The target was a glutaredoxin domain-containing protein from Tissierellia.

Target sequence: MISKKVVFGSKLCPDCIVMKNELDKRNIKYLYLDITENLANLKKFLKFRENRAFDFAKENGSIGIPAMVINDGEKIIFSIEEFDKLNK

Starting minibinder sequence: MIDEEDREEVARLLGLSEEQFEALADILKGMHLRFGIPPAQIVRIMEKMLKNDPELSDEQEEVVLKFFRLLMEEIAEEAEEES

Structure prediction before any mutation:
Amino acid sequence: MISKKVVFGSKLCPDCIVMKNELDKRNIKYLYLDITENLANLKKFLKFRENRAFDFAKENGSIGIPAMVINDGEKIIFSIEEFDKLNK
Amino acid sequence: MIDEEDREEVARLLGLSEEQFEALADILKGMHLRFGIPPAQIVRIMEKMLKNDPELSDEQEEVVLKFFRLLMEEIAEEAEEES
Repeated sequence: MISKKVVFGSKLCPDCIVMKNELDKRNIKYLYLDITENLANLKKFLKFRENRAFDFAKENGSIGIPAMVINDGEKIIFSIEEFDKLNK
Repeated sequence: MIDEEDREEVARLLGLSEEQFEALADILKGMHLRFGIPPAQIVRIMEKMLKNDPELSDEQEEVVLKFFRLLMEEIAEEAEEES
């Protein structure tokens, strides 16, 4: 089964640019959705943001991007370090 | 203070639950406080997103934008209190 990876981010978010560049350098296949580009992307992010994985963002007032959603939410991670721990 | 009826109307126009709308408001606040984006630029980003959405009429877009202008004014005032 092929792992499905969707990364929510924004061109206005420096950490998102860093994650995107690192994934590109590793030739990792993913779909990038910029939440500030159109309403459809933003709405998709808002639905995933209801997942308990985002509780940290709600607690410290952060947006919660970059966020990599794996297999429609089976796993959600927020950094390259977390991605590395999954032994992709 | 933002009117609760206006908040509910804007949430309905955007197709968002109240929880999702609160999350949207948190995202806009984060764009200002975490990314340093000026409130006026955030409103322009929202305007562009709304104008590109085929499901909203021009009148509905104006209702939503008017609300976000007020919201961004509140957020900006809160940030100034900490400077």

Every structure and outcome here came from computational prediction, and none was measured.

The first variant, L14M + I45M, was predicted to bind less well than the starting design, our template. Binder position 14 kept its backbone hydrogen bond to target Lys43, while Met45 in helix 3 settled against target Thr36, which isoleucine had only grazed. Those contacts did not explain the decline.

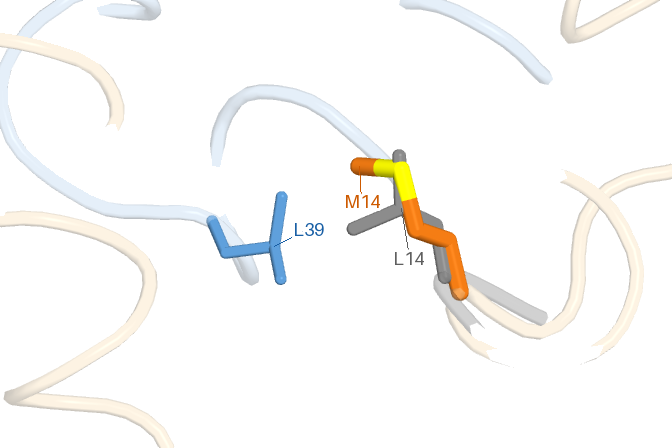
L14M near target Leu39, with the old side chain gray, the new one orange and the target blue. Throughout, dashed lines are the polar contacts of just the one model drawn; only those that persist from model to model count as bonds in the text.

Basically, I27Y + I45L pushed predicted binding sharply downward. Leu45 reached target Thr36, while Tyr27 in helix 2 kept target Ile63 but traded Phe45 for Ile35 and Leu42. The binder's Leu24 and Met31 lost their packing, so the pair may have unsettled the helix's hydrophobic face.

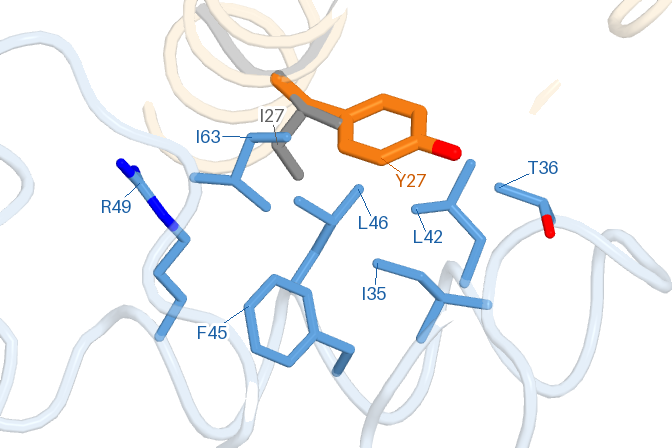
I27Y among target Ile35, Leu42, Phe45 and Ile63.

Predicted affinity following A23L turned out much lower. The binder's alanine had only brushed target Leu46 and Arg49, whereas leucine pressed against Arg49 and Glu50. A bulky, greasy side chain probably suited those charged neighbors poorly.

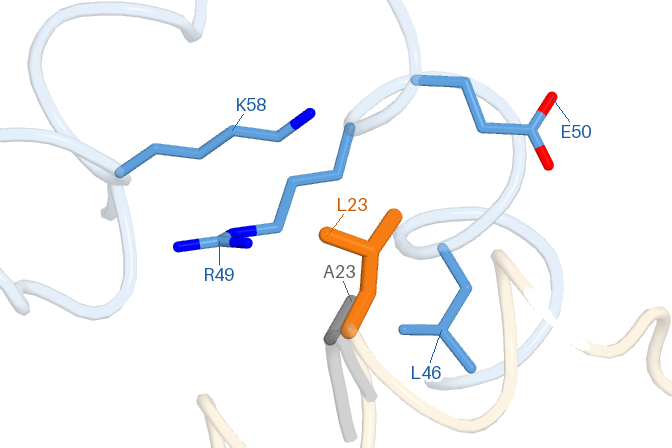
A23L beside target Leu46, Arg49, Glu50 and Lys58.

In our computational screen, A23S was predicted to strengthen binding. Serine added a hydrogen bond to target Arg49 with little extra bulk, a plausible source of the gain, and binder Glu19 picked up a salt bridge to target Lys58. This variant became the template.

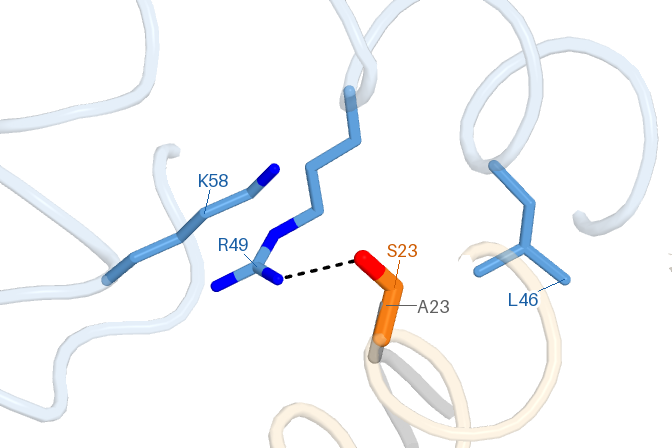
A23S beside target Leu46, Arg49 and Lys58.

As a result of F35L + I37V, predicted affinity increased. Leu35, at the end of helix 2, kept target Cys13 and Ile63 but gave up Leu12 and Ile65, and Val37 in the next loop eased away from target Leu12. Binder Leu24 regained target Leu42, so the smaller pair may have let the helix sit better. Both mutations joined A23S in the template.

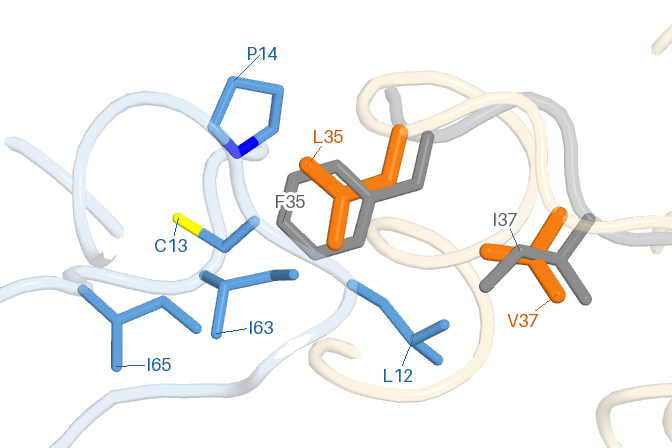
F35L + I37V near target Leu12, Cys13, Ile63 and Ile65.

For S23E, the affinity prediction was a decline from the template. Glutamate replaced serine's hydrogen bond with salt bridges to target Arg49 and Lys58, while binder Glu19 lost its own bridge to Lys58. The charges matched, but the longer side chain may have crowded the site.

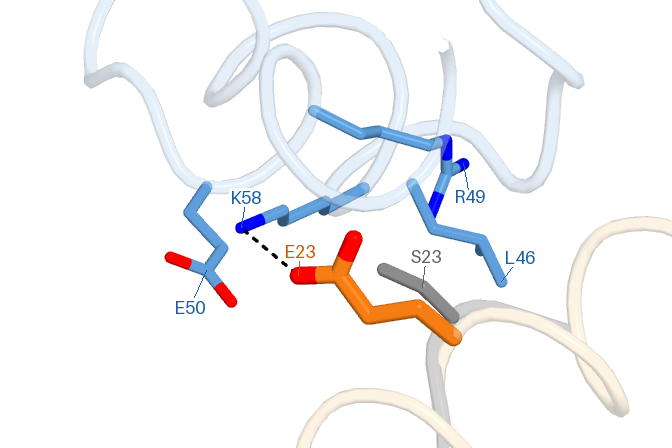
S23E beside target Arg49, Glu50 and Lys58.

D26E + R34K moved predicted binding essentially nowhere, and the template stayed. The longer Glu26 formed a salt bridge with target Arg49, though binder Glu19 lost its bridge. Lys34 kept arginine's hydrogen bond to the backbone of target Asn60, resting on Gly61 instead of Ser62.

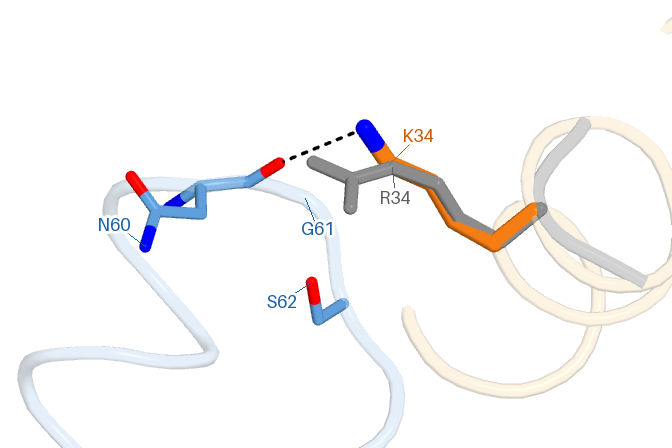
R34K beside target Asn60, Gly61 and Ser62.

Modelled affinity following L14M + Q20Y came out lower. Met14 preserved the backbone bond to target Lys43. The binder's Gln20 had lain against target Leu46 and hydrogen-bonded to Glu50; tyrosine lay against Lys47 and Glu50 without that bond, a possible cost.

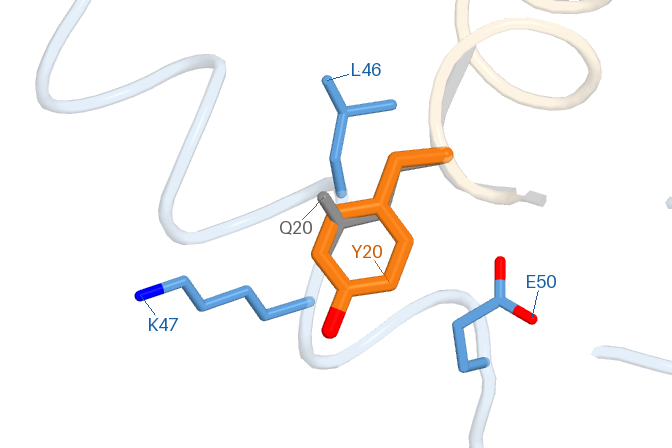
Q20Y beside target Leu46, Lys47 and Glu50.

Our screen predicted that L14H + E19I would weaken binding greatly. His14 kept the backbone bond and added packing against target Leu39 and Lys43. Ile19 removed a like-charge pairing with target Glu50, but also the salt bridge to Lys58. Neither mutation could be blamed separately.

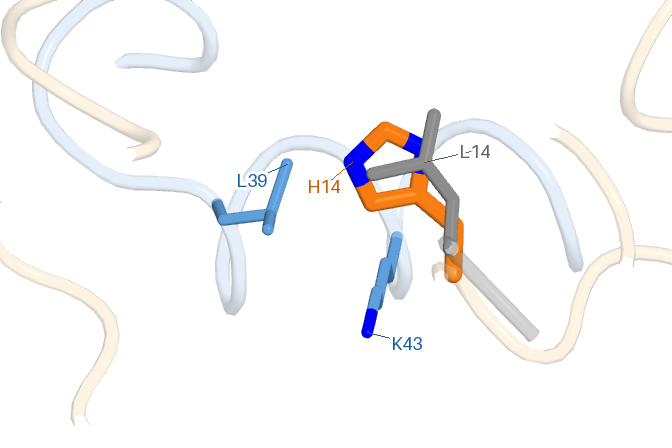
L14H beside target Leu39 and Lys43.

With L16F + S23T, expected affinity fell steeply. Phe16, in the loop before helix 2, touched the same target residues as leucine, Lys43 and Leu46. Thr23 leaned on target Leu46 and Arg49 but lacked serine's hydrogen bond. Added bulk at either position could have been responsible.

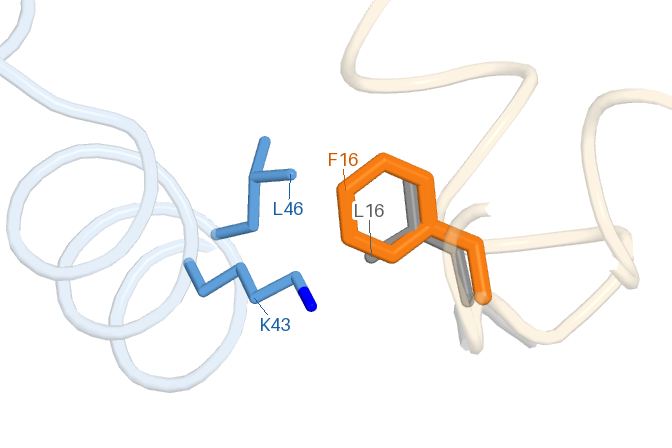
L16F beside target Lys43 and Leu46.

The prediction for R34K + L35K was a drop from the template. Lys34 again held the backbone of target Asn60, but Lys35 scarcely reached target Cys13 and Ile63, where leucine had packed. A charged side chain seemed a poor partner for that nonpolar patch.

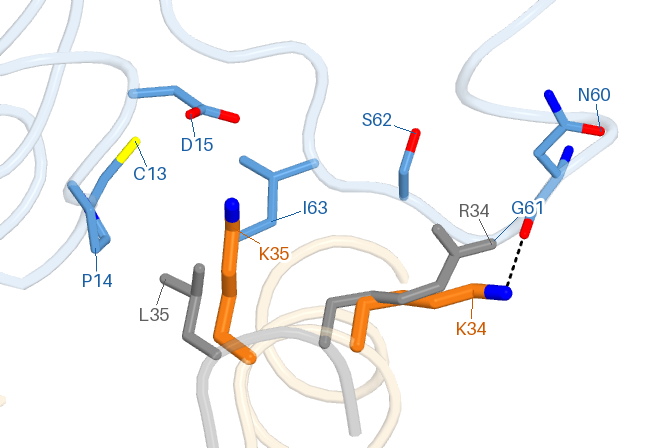
R34K + L35K near target Cys13, Asn60, Ser62 and Ile63.

On its own, L14M left predicted binding about where it was, and was not kept. The bond to target Lys43 persisted, as one made by the backbone readily could. This pointed to I45M and Q20Y, alone or in combination with it, as the earlier liabilities.

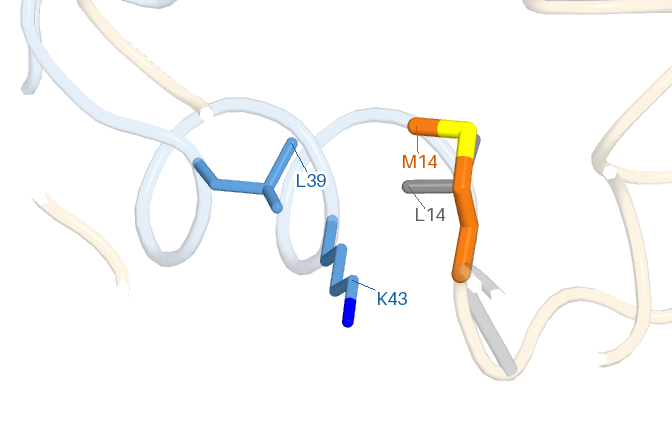
L14M beside target Leu39 and Lys43.

Computed affinity following L14Q + S23E was far lower. Gln14 kept the backbone bond, Glu23 again bridged target Arg49 and Lys58, and binder Leu16 slipped off target Lys43. The loss exceeded that of S23E alone, suggesting that the polar glutamine added a cost.

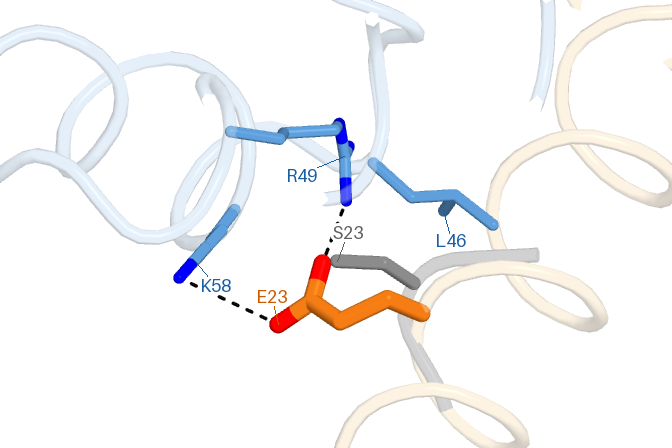
S23E beside target Leu46, Arg49 and Lys58.

In the screen, R34K alone was predicted to leave binding about unchanged, so the template kept arginine. Either side chain could donate a hydrogen bond to the backbone of target Asn60. That made L35K the likelier cause of the drop when the two were paired.

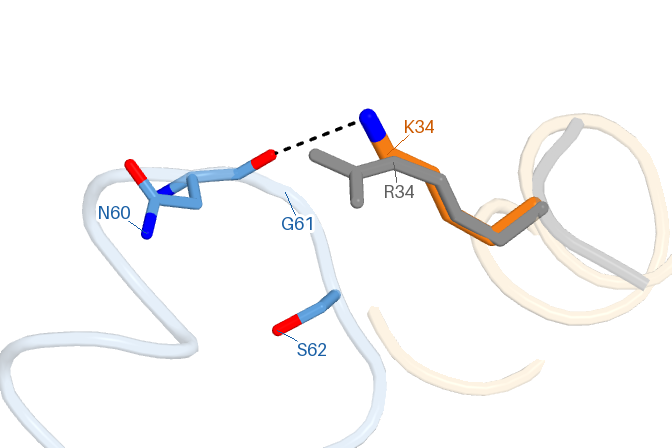
R34K beside target Asn60, Gly61 and Ser62.

As a result of M49K + K66N, predicted affinity decreased sharply. Position 66, in helix 4, had no lasting target contact either way. Lys49 in helix 3 kept methionine's contacts with target Thr36, Glu37, Asn38 and Leu42, adding Leu39 and a hydrogen bond to the Ile35 backbone. Partly burying a charge may have outweighed those gains, though K66N could have contributed.

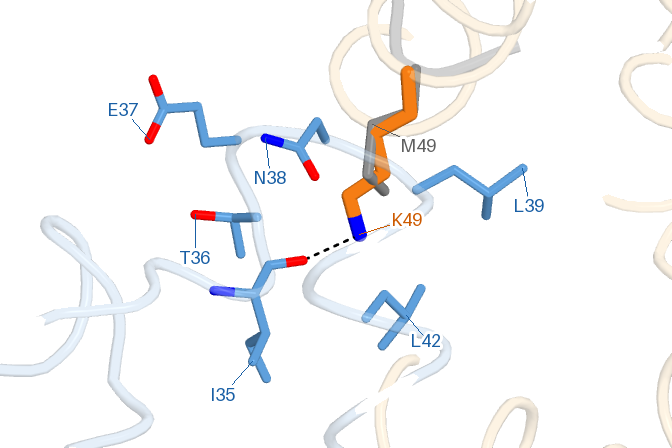
M49K against target Ile35 through Leu39, and Leu42.

For D26G, the prediction showed no real departure from the template, which was retained. The binder's aspartate had only skimmed target Arg49 and glycine made no stable contact, so there was apparently little to lose.

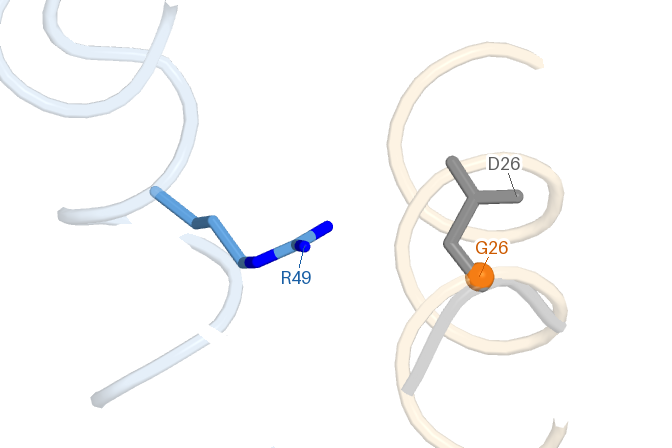
D26G near target Arg49.

M31F, basically, pushed predicted binding neither up nor down, and was not adopted. Methionine in helix 2 had rested on target Thr36, and the ring also reached Ser10, Leu12, Ile35 and Ile63. There seemed to be room for it, but wider contact brought no clear benefit.

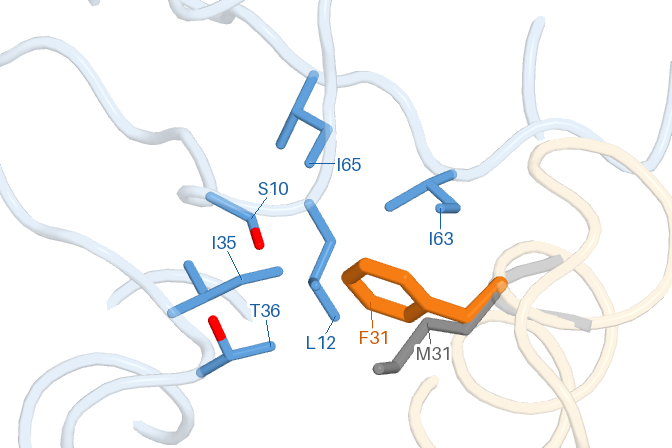
M31F among target Ser10, Leu12, Ile35, Thr36 and Ile63.

Expected affinity following G30W turned out about the same, leaving the template in place. Tryptophan lay against target Gly61 and Ser62, where glycine had made little contact, while binder Arg34 left Ser62 and bonded to the Gly61 backbone. The exchange may simply have balanced out.

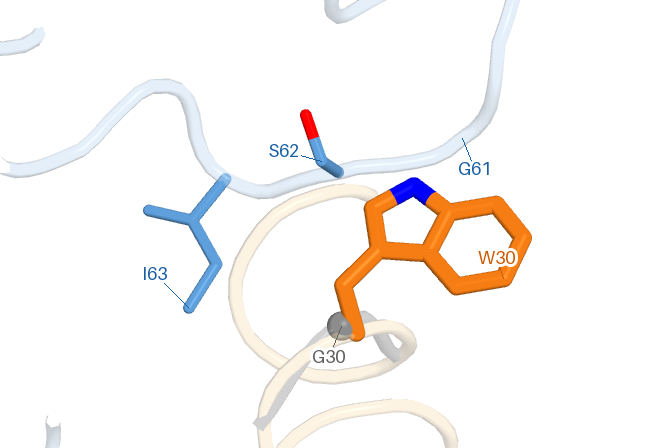
G30W beside target Gly61, Ser62 and Ile63.

Our screen predicted little change in binding for E19D, and it was not carried forward. The shorter aspartate lost both the salt bridge to target Lys58 and the like-charge contact with Glu50. Those effects may have cancelled, and the bridge itself appeared dispensable.

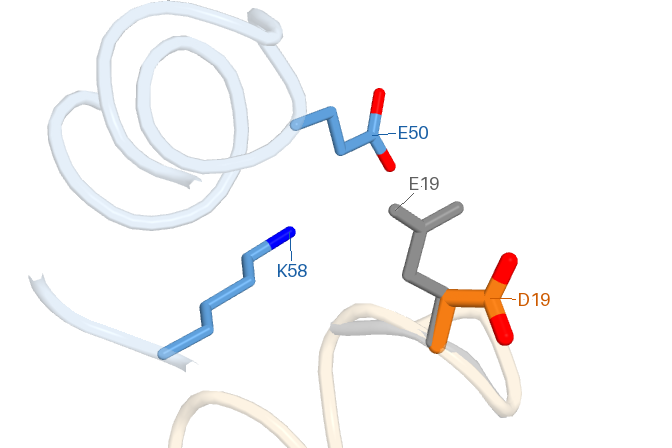
E19D near target Glu50 and Lys58.

The best design overall therefore carried A23S + F35L + I37V. It was predicted to bind far better than the starting design, with a confidently modelled interface.

Final sequence: MIDEEDREEVARLLGLSEEQFESLADILKGMHLRLGVPPAQIVRIMEKMLKNDPELSDEQEEVVLKFFRLLMEEIAEEAEEES

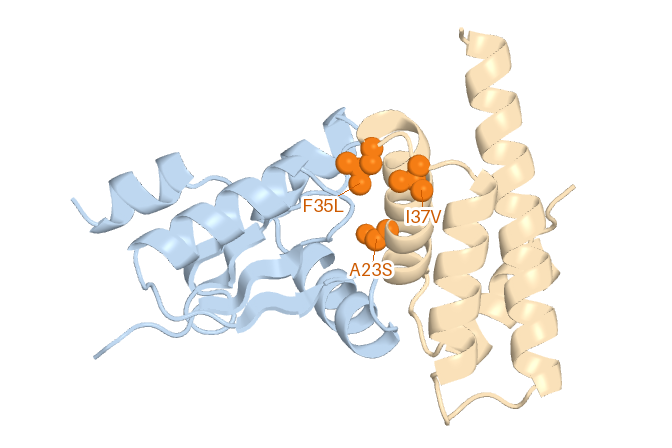
The final complex, with the target pale blue, the binder pale orange and the side chains changed from the start as orange spheres.

The predictions favored a binder that laid moderately sized hydrophobic side chains along the target. Binder Leu16 and Leu24 covered target Leu46, binder Ile27 met target Phe45 and Ile63, and binder Leu35 covered target Cys13 and Ile63, with the smaller valine preferred alongside it at 37. From helix 3, Ile45 and Met49 rested on target Thr36, the methionine extending to Leu42.

Among the binder's polar contacts, the clearest preference was a small hydrogen-bonding serine at 23, facing target Arg49. The predictions also favored keeping Gln20 against target Glu50, and accepted arginine or lysine at 34 for the backbone of target Asn60. Leucine or methionine served at 14, while positions 26, 30 and 31 tolerated the changes tried without a clear gain.

The main thing to avoid was a larger side chain at binder position 23. On the weaker evidence of paired mutations, the predictions also disfavored lysine at 35 or 49, aromatic rings at 16, 20 or 27, polar replacements at 14, isoleucine at 19 and substitutions for Ile45. Extra contacts and salt bridges alone did not reliably improve predicted binding; side chains that matched the size and polarity of their site fared best.